Side-chain edits to a nanobody against a DUF424 protein

The site on this DUF424 domain-containing protein from Candidatus Altarchaeales poses a mixed chemical problem. An exposed strand offers backbone hydrogen bonds, while aliphatic and aromatic side chains lie beside lysines and polar amides. A binder has to cover the nonpolar surface without leaving buried polar groups unpaired.

Target sequence: MVAACEKSLIGKTFKEGKITLKVTEGFYKGEEISEDKLLELLKKATIANLVGKPVDLAINHNLVDEDGVMEISGIKYAQIFVMK

Starting nanobody (VHH): QVQLVESGGGLVQAGGSLRLSCAASGSVSGINIFGWYRQAPGKQRELVAAINLAGLELYADSVKGRFTISRGNAKNTVYLQMNSLSVEDTAVYYCAAIPMSRLGPFNPNPEYDYWGQGTQVTVSS

The predicted pose of the binder on its target:
Amino acid sequence: MVAACEKSLIGKTFKEGKITLKVTEGFYKGEEISEDKLLELLKKATIANLVGKPVDLAINHNLVDEDGVMEISGIKYAQIFVMK
Amino acid sequence: QVQLVESGGGLVQAGGSLRLSCAASGSVSGINIFGWYRQAPGKQRELVAAINLAGLELYADSVKGRFTISRGNAKNTVYLQMNSLSVEDTAVYYCAAIPMSRLGPFNPNPEYDYWGQGTQVTVSS
Repeated sequence: MVAACEKSLIGKTFKEGKITLKVTEGFYKGEEISEDKLLELLKKATIANLVGKPVDLAINHNLVDEDGVMEISGIKYAQIFVMK
Repeated sequence: QVQLVESGGGLVQAGGSLRLSCAASGSVSGINIFGWYRQAPGKQRELVAAINLAGLELYADSVKGRFTISRGNAKNTVYLQMNSLSVEDTAVYYCAAIPMSRLGPFNPNPEYDYWGQGTQVTVSS
């Protein structure tokens, strides 16, 4: 399982309507990696949870459709499942 | 096969607090979404709160600001902290779960695969 976001979002909370997104350190904090390494991990993952710029990367590489993307106060979130 | 067991229900005076727990067991590869639902006598079961693995939380308007959903360290346990309880919160509270194997676009009101047997919460005035 992969959890990825840009580091500036870690520890922040975003709210819109009934929904709250908490970008917790325990779930998202990890090593900094390149976009190429992230793409490699996403292609091998069974499950991925993406916040912010990693969502755009996934859209651009057809790993998730735009209708599978959620936006909370301008922050994109997507959860993807890769059958392997 | 996932089994859900609720605990922490009981009788409490209005203005009081309770903390509900729900533990998932069995053939668990992981839980994507936990939900808490409640059903008062003569009413339809309603969503109270939900939380997914990734830090998304959703609350019904009637409980926002008073209730907090959270997941345990092992991520197969969910909690509901209920503060400022009123008589209108009296209901059977059910834990519900969607396993990790059922992913898709985020849906805050999905069909849940597993349900607990419920725990009674009674708020007296």

All structures and binding outcomes here are computational estimates, and none has been measured. Numbering is sequential along each chain and follows no antibody scheme.

At the start, the binder's CDR2 loop pairs with the target backbone between Lys18 and Lys22, CDR1 reaches target Gln79, and CDR3 rests on target Ile47, Met70, Gln79 and Phe81. Each step makes one edit to the reference, meaning the best binder so far.

Step 1 is Tyr59Glu, which is predicted to be a stronger binder than the starting design. Either residue at this CDR2 position makes a backbone hydrogen bond with target Lys18, while binder Lys64 loses its bond to the backbone of target Gly17. The contacts do not explain the gain, though a negative charge may suit the nearby target lysines. The edit is kept.

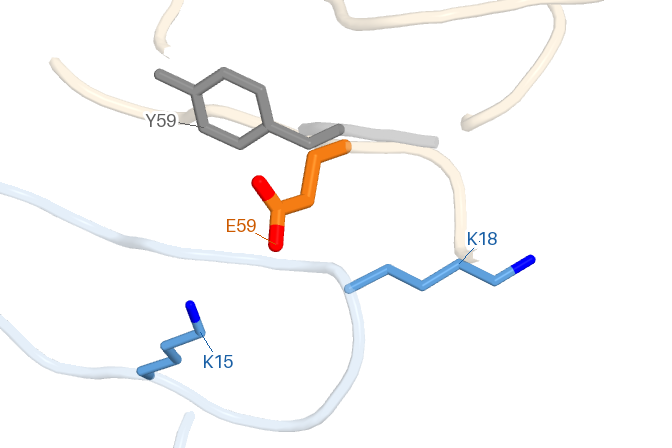
Tyr59Glu near target Lys15 and Lys18, with the old side chain gray, the new one orange and target residues blue. In every panel, a dashed line is a polar contact in that particular model; the description keeps to bonds found in a majority of the models.

In step 2, according to the prediction, the Ala54Gly variant binds better than the reference. This CDR2 residue gives up packing against target Phe27, Asn49 and Tyr77 but keeps its backbone hydrogen bond to Tyr28. Binder Leu56 now reaches target Ile72, so removing the methyl may let the loop settle more closely. Gly54 is carried forward.

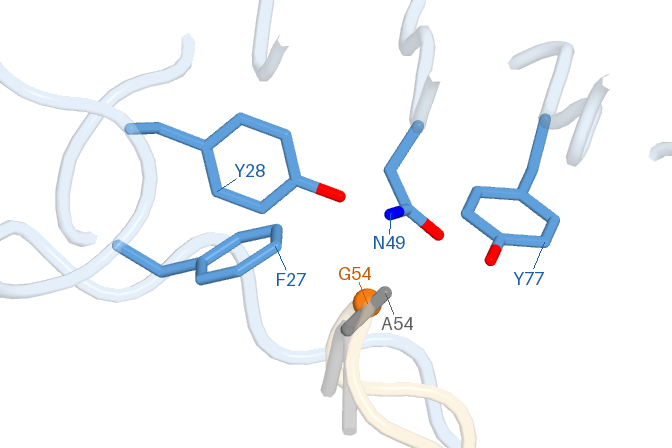
Ala54Gly with target Phe27, Tyr28, Asn49 and Tyr77.

Step 3 puts Leu56His on the binder, and predicted binding falls far below the reference. The CDR2 leucine sits among target Leu21, Met70, Ile72 and Tyr77. The histidine variant cannot be placed reliably, but a flat, polar ring is probably a poor match for this hydrophobic patch.

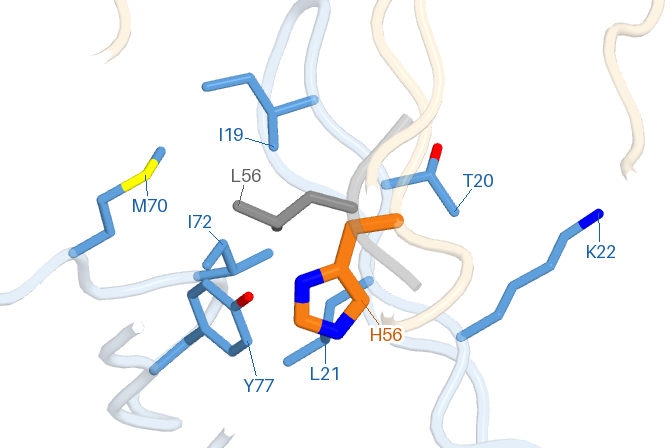
Leu56His laid onto the reference pose, among target Leu21, Met70, Ile72 and Tyr77.

If Gly54Met is introduced, as in step 4, the target is expected to find the nanobody a far looser partner. Methionine keeps the backbone bond to target Tyr28 and adds packing on Asn49, Tyr77 and Ala78. However, binder Asn52 loses its hydrogen bond to Tyr77, and binder Leu53 leaves target Met1 and Phe27. Bulk here seems to dislodge the neighbouring residues.

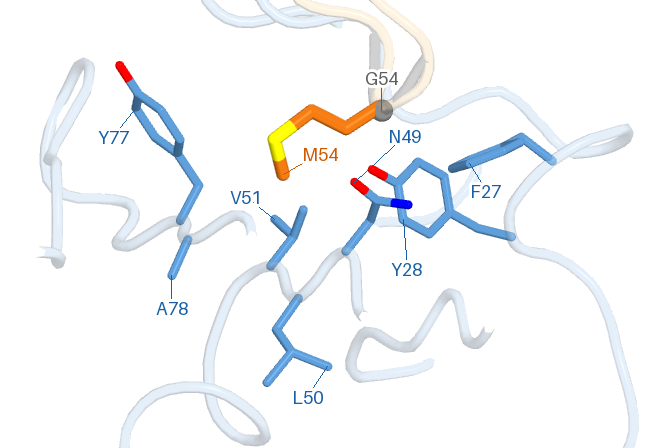
Gly54Met with target Phe27, Tyr28, Asn49, Tyr77 and Ala78.

Step 5, Leu103Arg, is modelled as about as effective a binder as the reference. The CDR3 leucine lies against target Ile47, Gln79 and Phe81, whereas arginine retains only Phe81. The other contacts apparently add little, or their loss is offset in some unseen way. Leu103 stays.

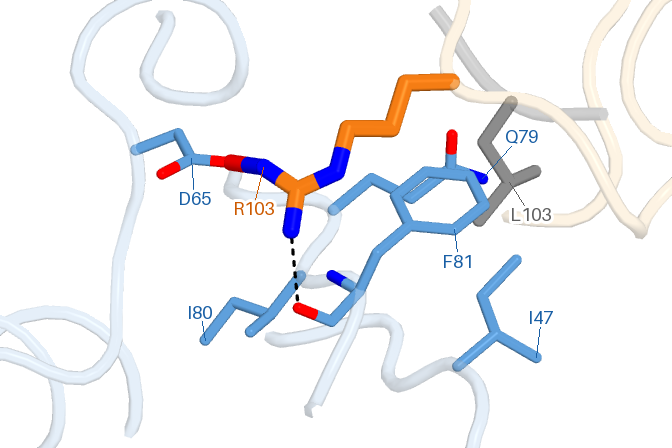
Leu103Arg with target Ile47, Asp65, Gln79, Ile80 and Phe81.

In step 6, the Asn32His variant is computed to bind far worse than the reference. Both residues at this CDR1 position hydrogen-bond to target Gln79, so the contacts leave the drop unexplained. The larger ring may make that bond with poorer geometry than the amide does.

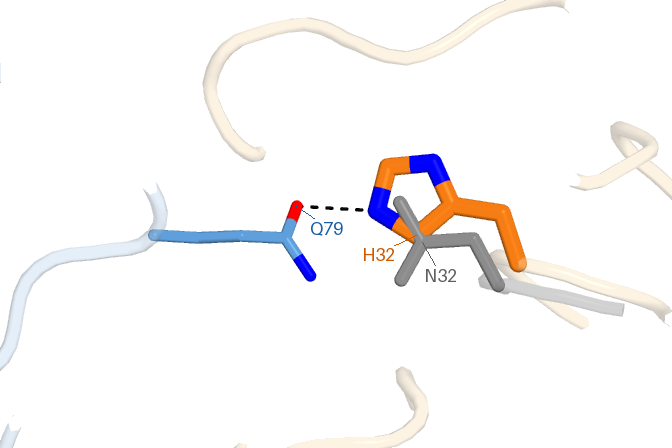
Asn32His beside target Gln79.

Step 7 makes the edit Met100Leu, and predicted binding is sharply down. The CDR3 residue still touches target Ile47, but the binder shifts. Its Gly55 trades a backbone bond with target Lys22 for one to Thr24, its Leu56 exchanges target Met70 for Val23 and Val51, and its Leu53 loses target Phe27. Branched leucine may not fit where flexible methionine does, with effects that reach CDR2.

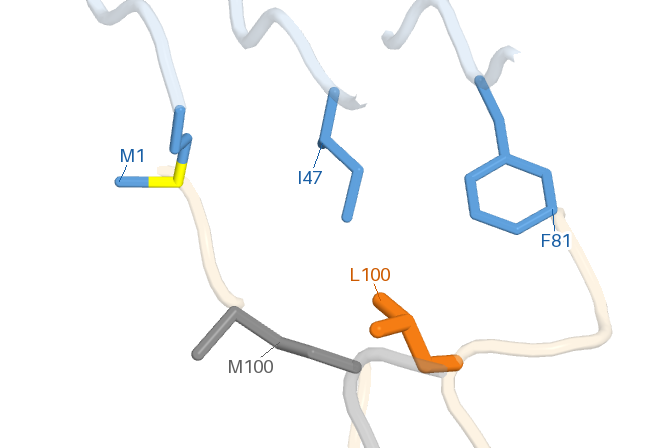
Met100Leu with target Met1, Ile47 and Phe81.

With Asn32Gly in step 8, the nanobody is expected to be a much looser partner than the reference. Glycine has no side chain to bond with target Gln79, and no dependable pose emerges. Taken with the histidine result, this suggests that both the size and the hydrogen bonding of asparagine matter.

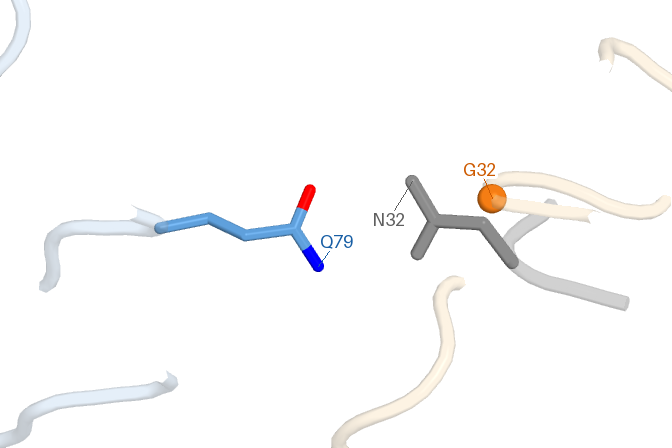
Asn32Gly laid onto the reference pose, beside target Gln79.

Step 9, Gly104His, gives a far weaker predicted binder. The CDR3 glycine only grazes target Gln79, and the variant's placement is uncertain, so direct contacts offer no explanation. The loop may need the small size or backbone freedom of glycine.

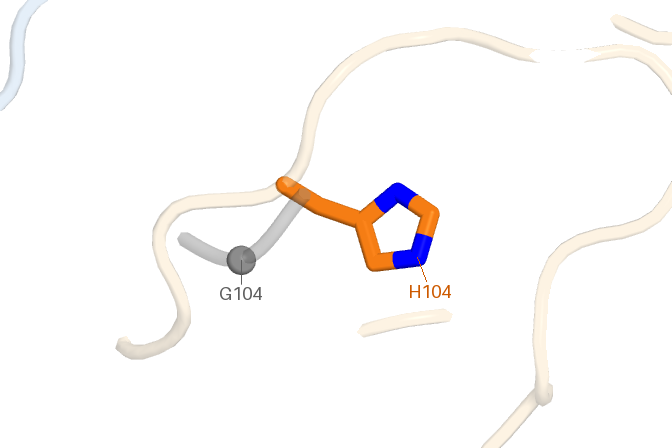
Gly104His, with no target residue close enough to be drawn.

For step 10, the prediction has the Leu56Pro variant binding far worse than the reference. Proline still meets target Leu21, Met70 and Tyr77 but misses Ile72. It also removes a backbone NH and constrains the chain between two residues that pair with the target strand. Being nonpolar is apparently not enough at this position.

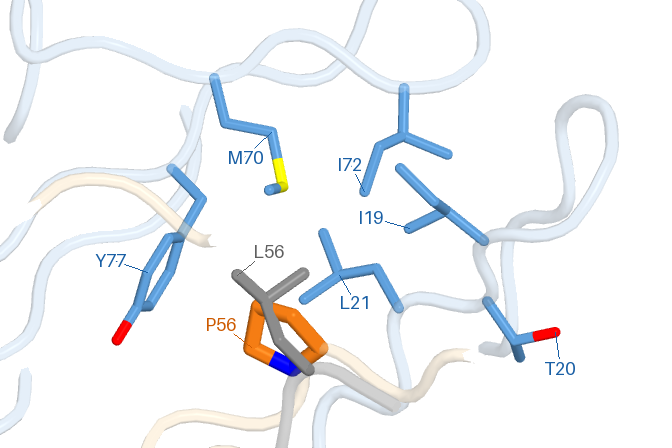
Leu56Pro with target Leu21, Met70, Ile72 and Tyr77.

Step 11 places Glu57Ala on the binder, and computed binding drops steeply. The CDR2 glutamate pairs its backbone with target Thr20, lies along Lys22 and forms a salt bridge with that lysine. The variant has no reliable pose. Since alanine could in principle keep the backbone bond, the missing side chain is the likelier cause.

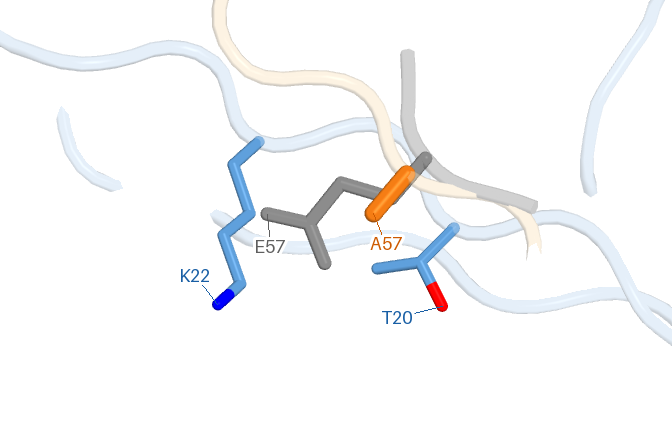
Glu57Ala laid onto the reference pose, with target Thr20 and Lys22.

With Gly30Ile in step 12, the target is expected to find the nanobody a tighter partner. Glycine at this CDR1 position has no lasting contact, and isoleucine only brushes target Met1 and Ile47. Elsewhere, binder framework residue Lys75 gains target Phe27, and binder Met100 gains target Gln79 and Phe81. The benefit may therefore be partly indirect, through better seating. Ile30 joins the reference.

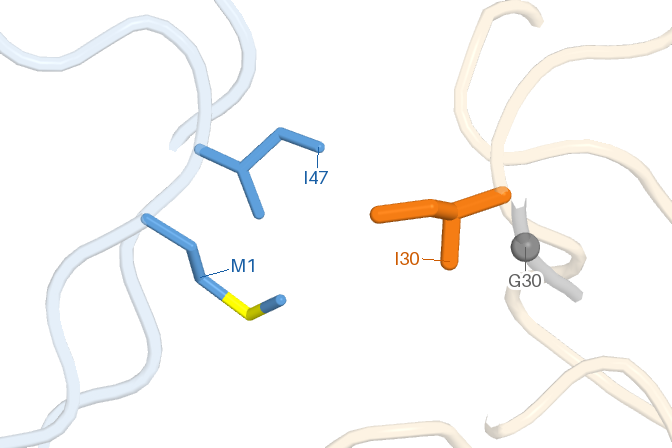
Gly30Ile with target Met1 and Ile47.

Step 13, Ser101Phe, is predicted to be a weaker binder than this new reference. The CDR3 serine sits against target Phe81, which the phenylalanine hardly contacts. Binder Leu58 picks up target Lys18, but binder Lys75 and Met100 lose target Phe27 and Gln79, respectively. The ring seems to disturb the fit without forming a useful aromatic pair.

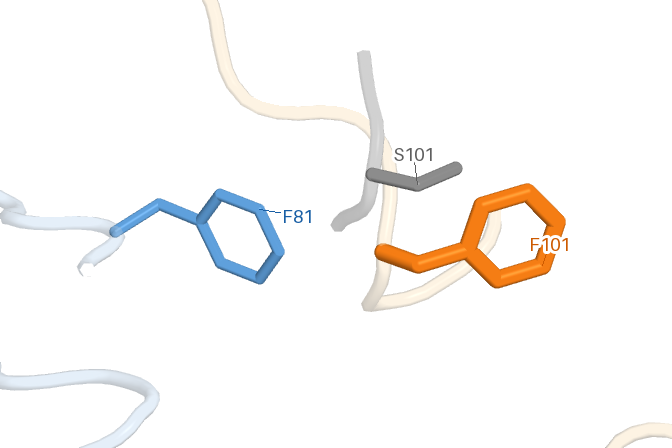
Ser101Phe beside target Phe81.

In step 14, the Leu53Trp variant is modelled to bind far worse than the reference. This CDR2 residue keeps target Phe27 but swaps Met1 for Ile47, and binder Ser101 comes away from target Phe81. The indole is plausibly too large for the space that leucine fills.

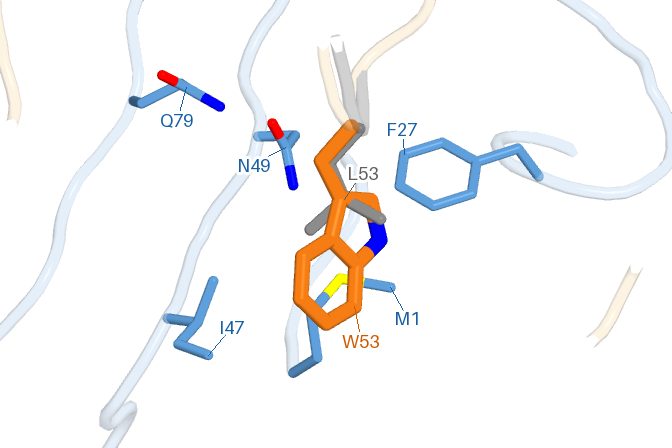
Leu53Trp with target Met1, Phe27, Ile47, Asn49 and Gln79.

Step 15 brings Gly55Thr into CDR2, and predicted binding is down. The backbone bond with target Lys22 survives, and threonine adds contact with Tyr28. Binder Leu58 and Phe106 gain target Lys18 and Ile19, respectively, while binder Leu53 and Leu56 lose target Phe27 and Ile72. The new contacts apparently do not repay the loss of central packing.

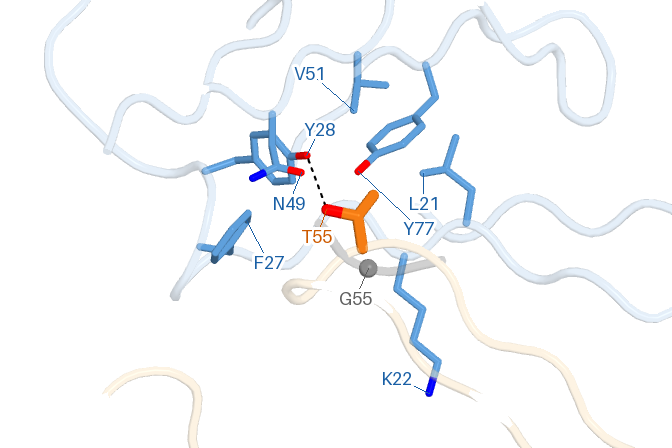
Gly55Thr with target Leu21, Lys22, Phe27 and Tyr28.

With Leu103Ile in step 16, the nanobody is expected to be an essentially unchanged partner. In the current reference, leucine touches target Gln79, Ile80 and Phe81, and isoleucine does the same. Like the arginine result, this points to a tolerant position. Leu103 is retained.

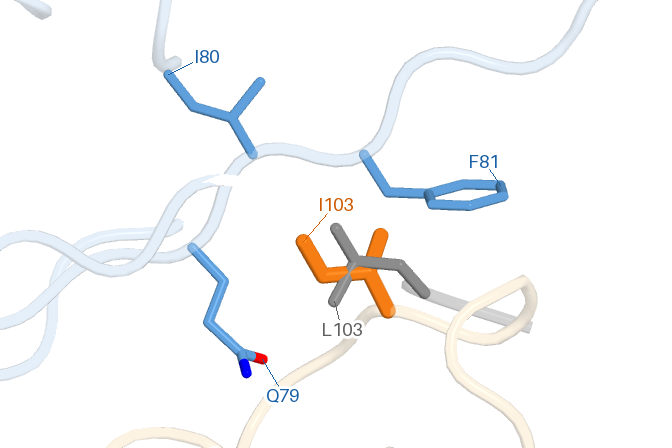
Leu103Ile with target Gln79, Ile80 and Phe81.

The best design of the series carries Tyr59Glu, Ala54Gly and Gly30Ile. It is predicted to bind far better than the start, and its interface is modelled with confidence.

Final sequence: QVQLVESGGGLVQAGGSLRLSCAASGSVSIINIFGWYRQAPGKQRELVAAINLGGLELEADSVKGRFTISRGNAKNTVYLQMNSLSVEDTAVYYCAAIPMSRLGPFNPNPEYDYWGQGTQVTVSS

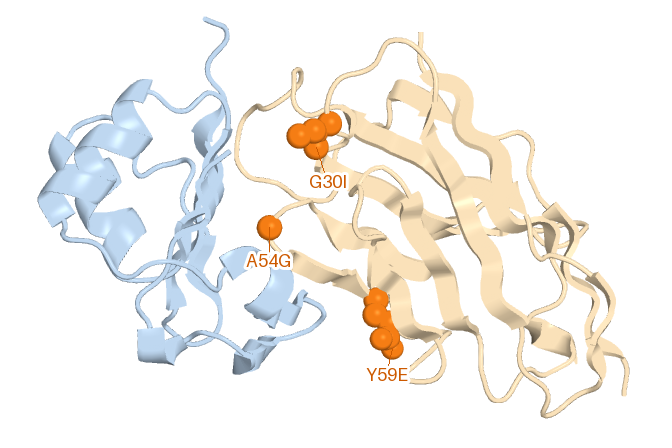
The final complex, with the target pale blue, the binder pale orange and side chains that differ from the start as orange spheres.

The predictions favor a binder whose CDR2 fits closely along the target strand. That means glycine at binder positions 54 and 55, leucine at 53 against target Met1 and Phe27, and leucine at 56 in the patch formed by target Leu21, Met70, Ile72 and Tyr77. Binder Asn52 supplies a hydrogen bond to that tyrosine. Acidic residues appear to suit the lysine-bearing edge: binder Glu57 pairs with target Lys22, Glu59 is preferred to tyrosine, and the unedited framework residue Asp61 pairs with target Lys18 in the final model.

In the other loops, the predictions favor a compact amide at binder position 32 facing target Gln79, isoleucine over glycine at 30, flexible methionine at 100, and small residues at 101 and 104. Position 103 accepts leucine, isoleucine or arginine about equally. They disfavor added bulk at 53, 54 or 55, a polar ring or proline at 56, and removal of the side chain at 32 or 57. On this target, extra contacts tend not to improve predicted binding when they displace the packing of the CDR2 leucines at 53 and 56.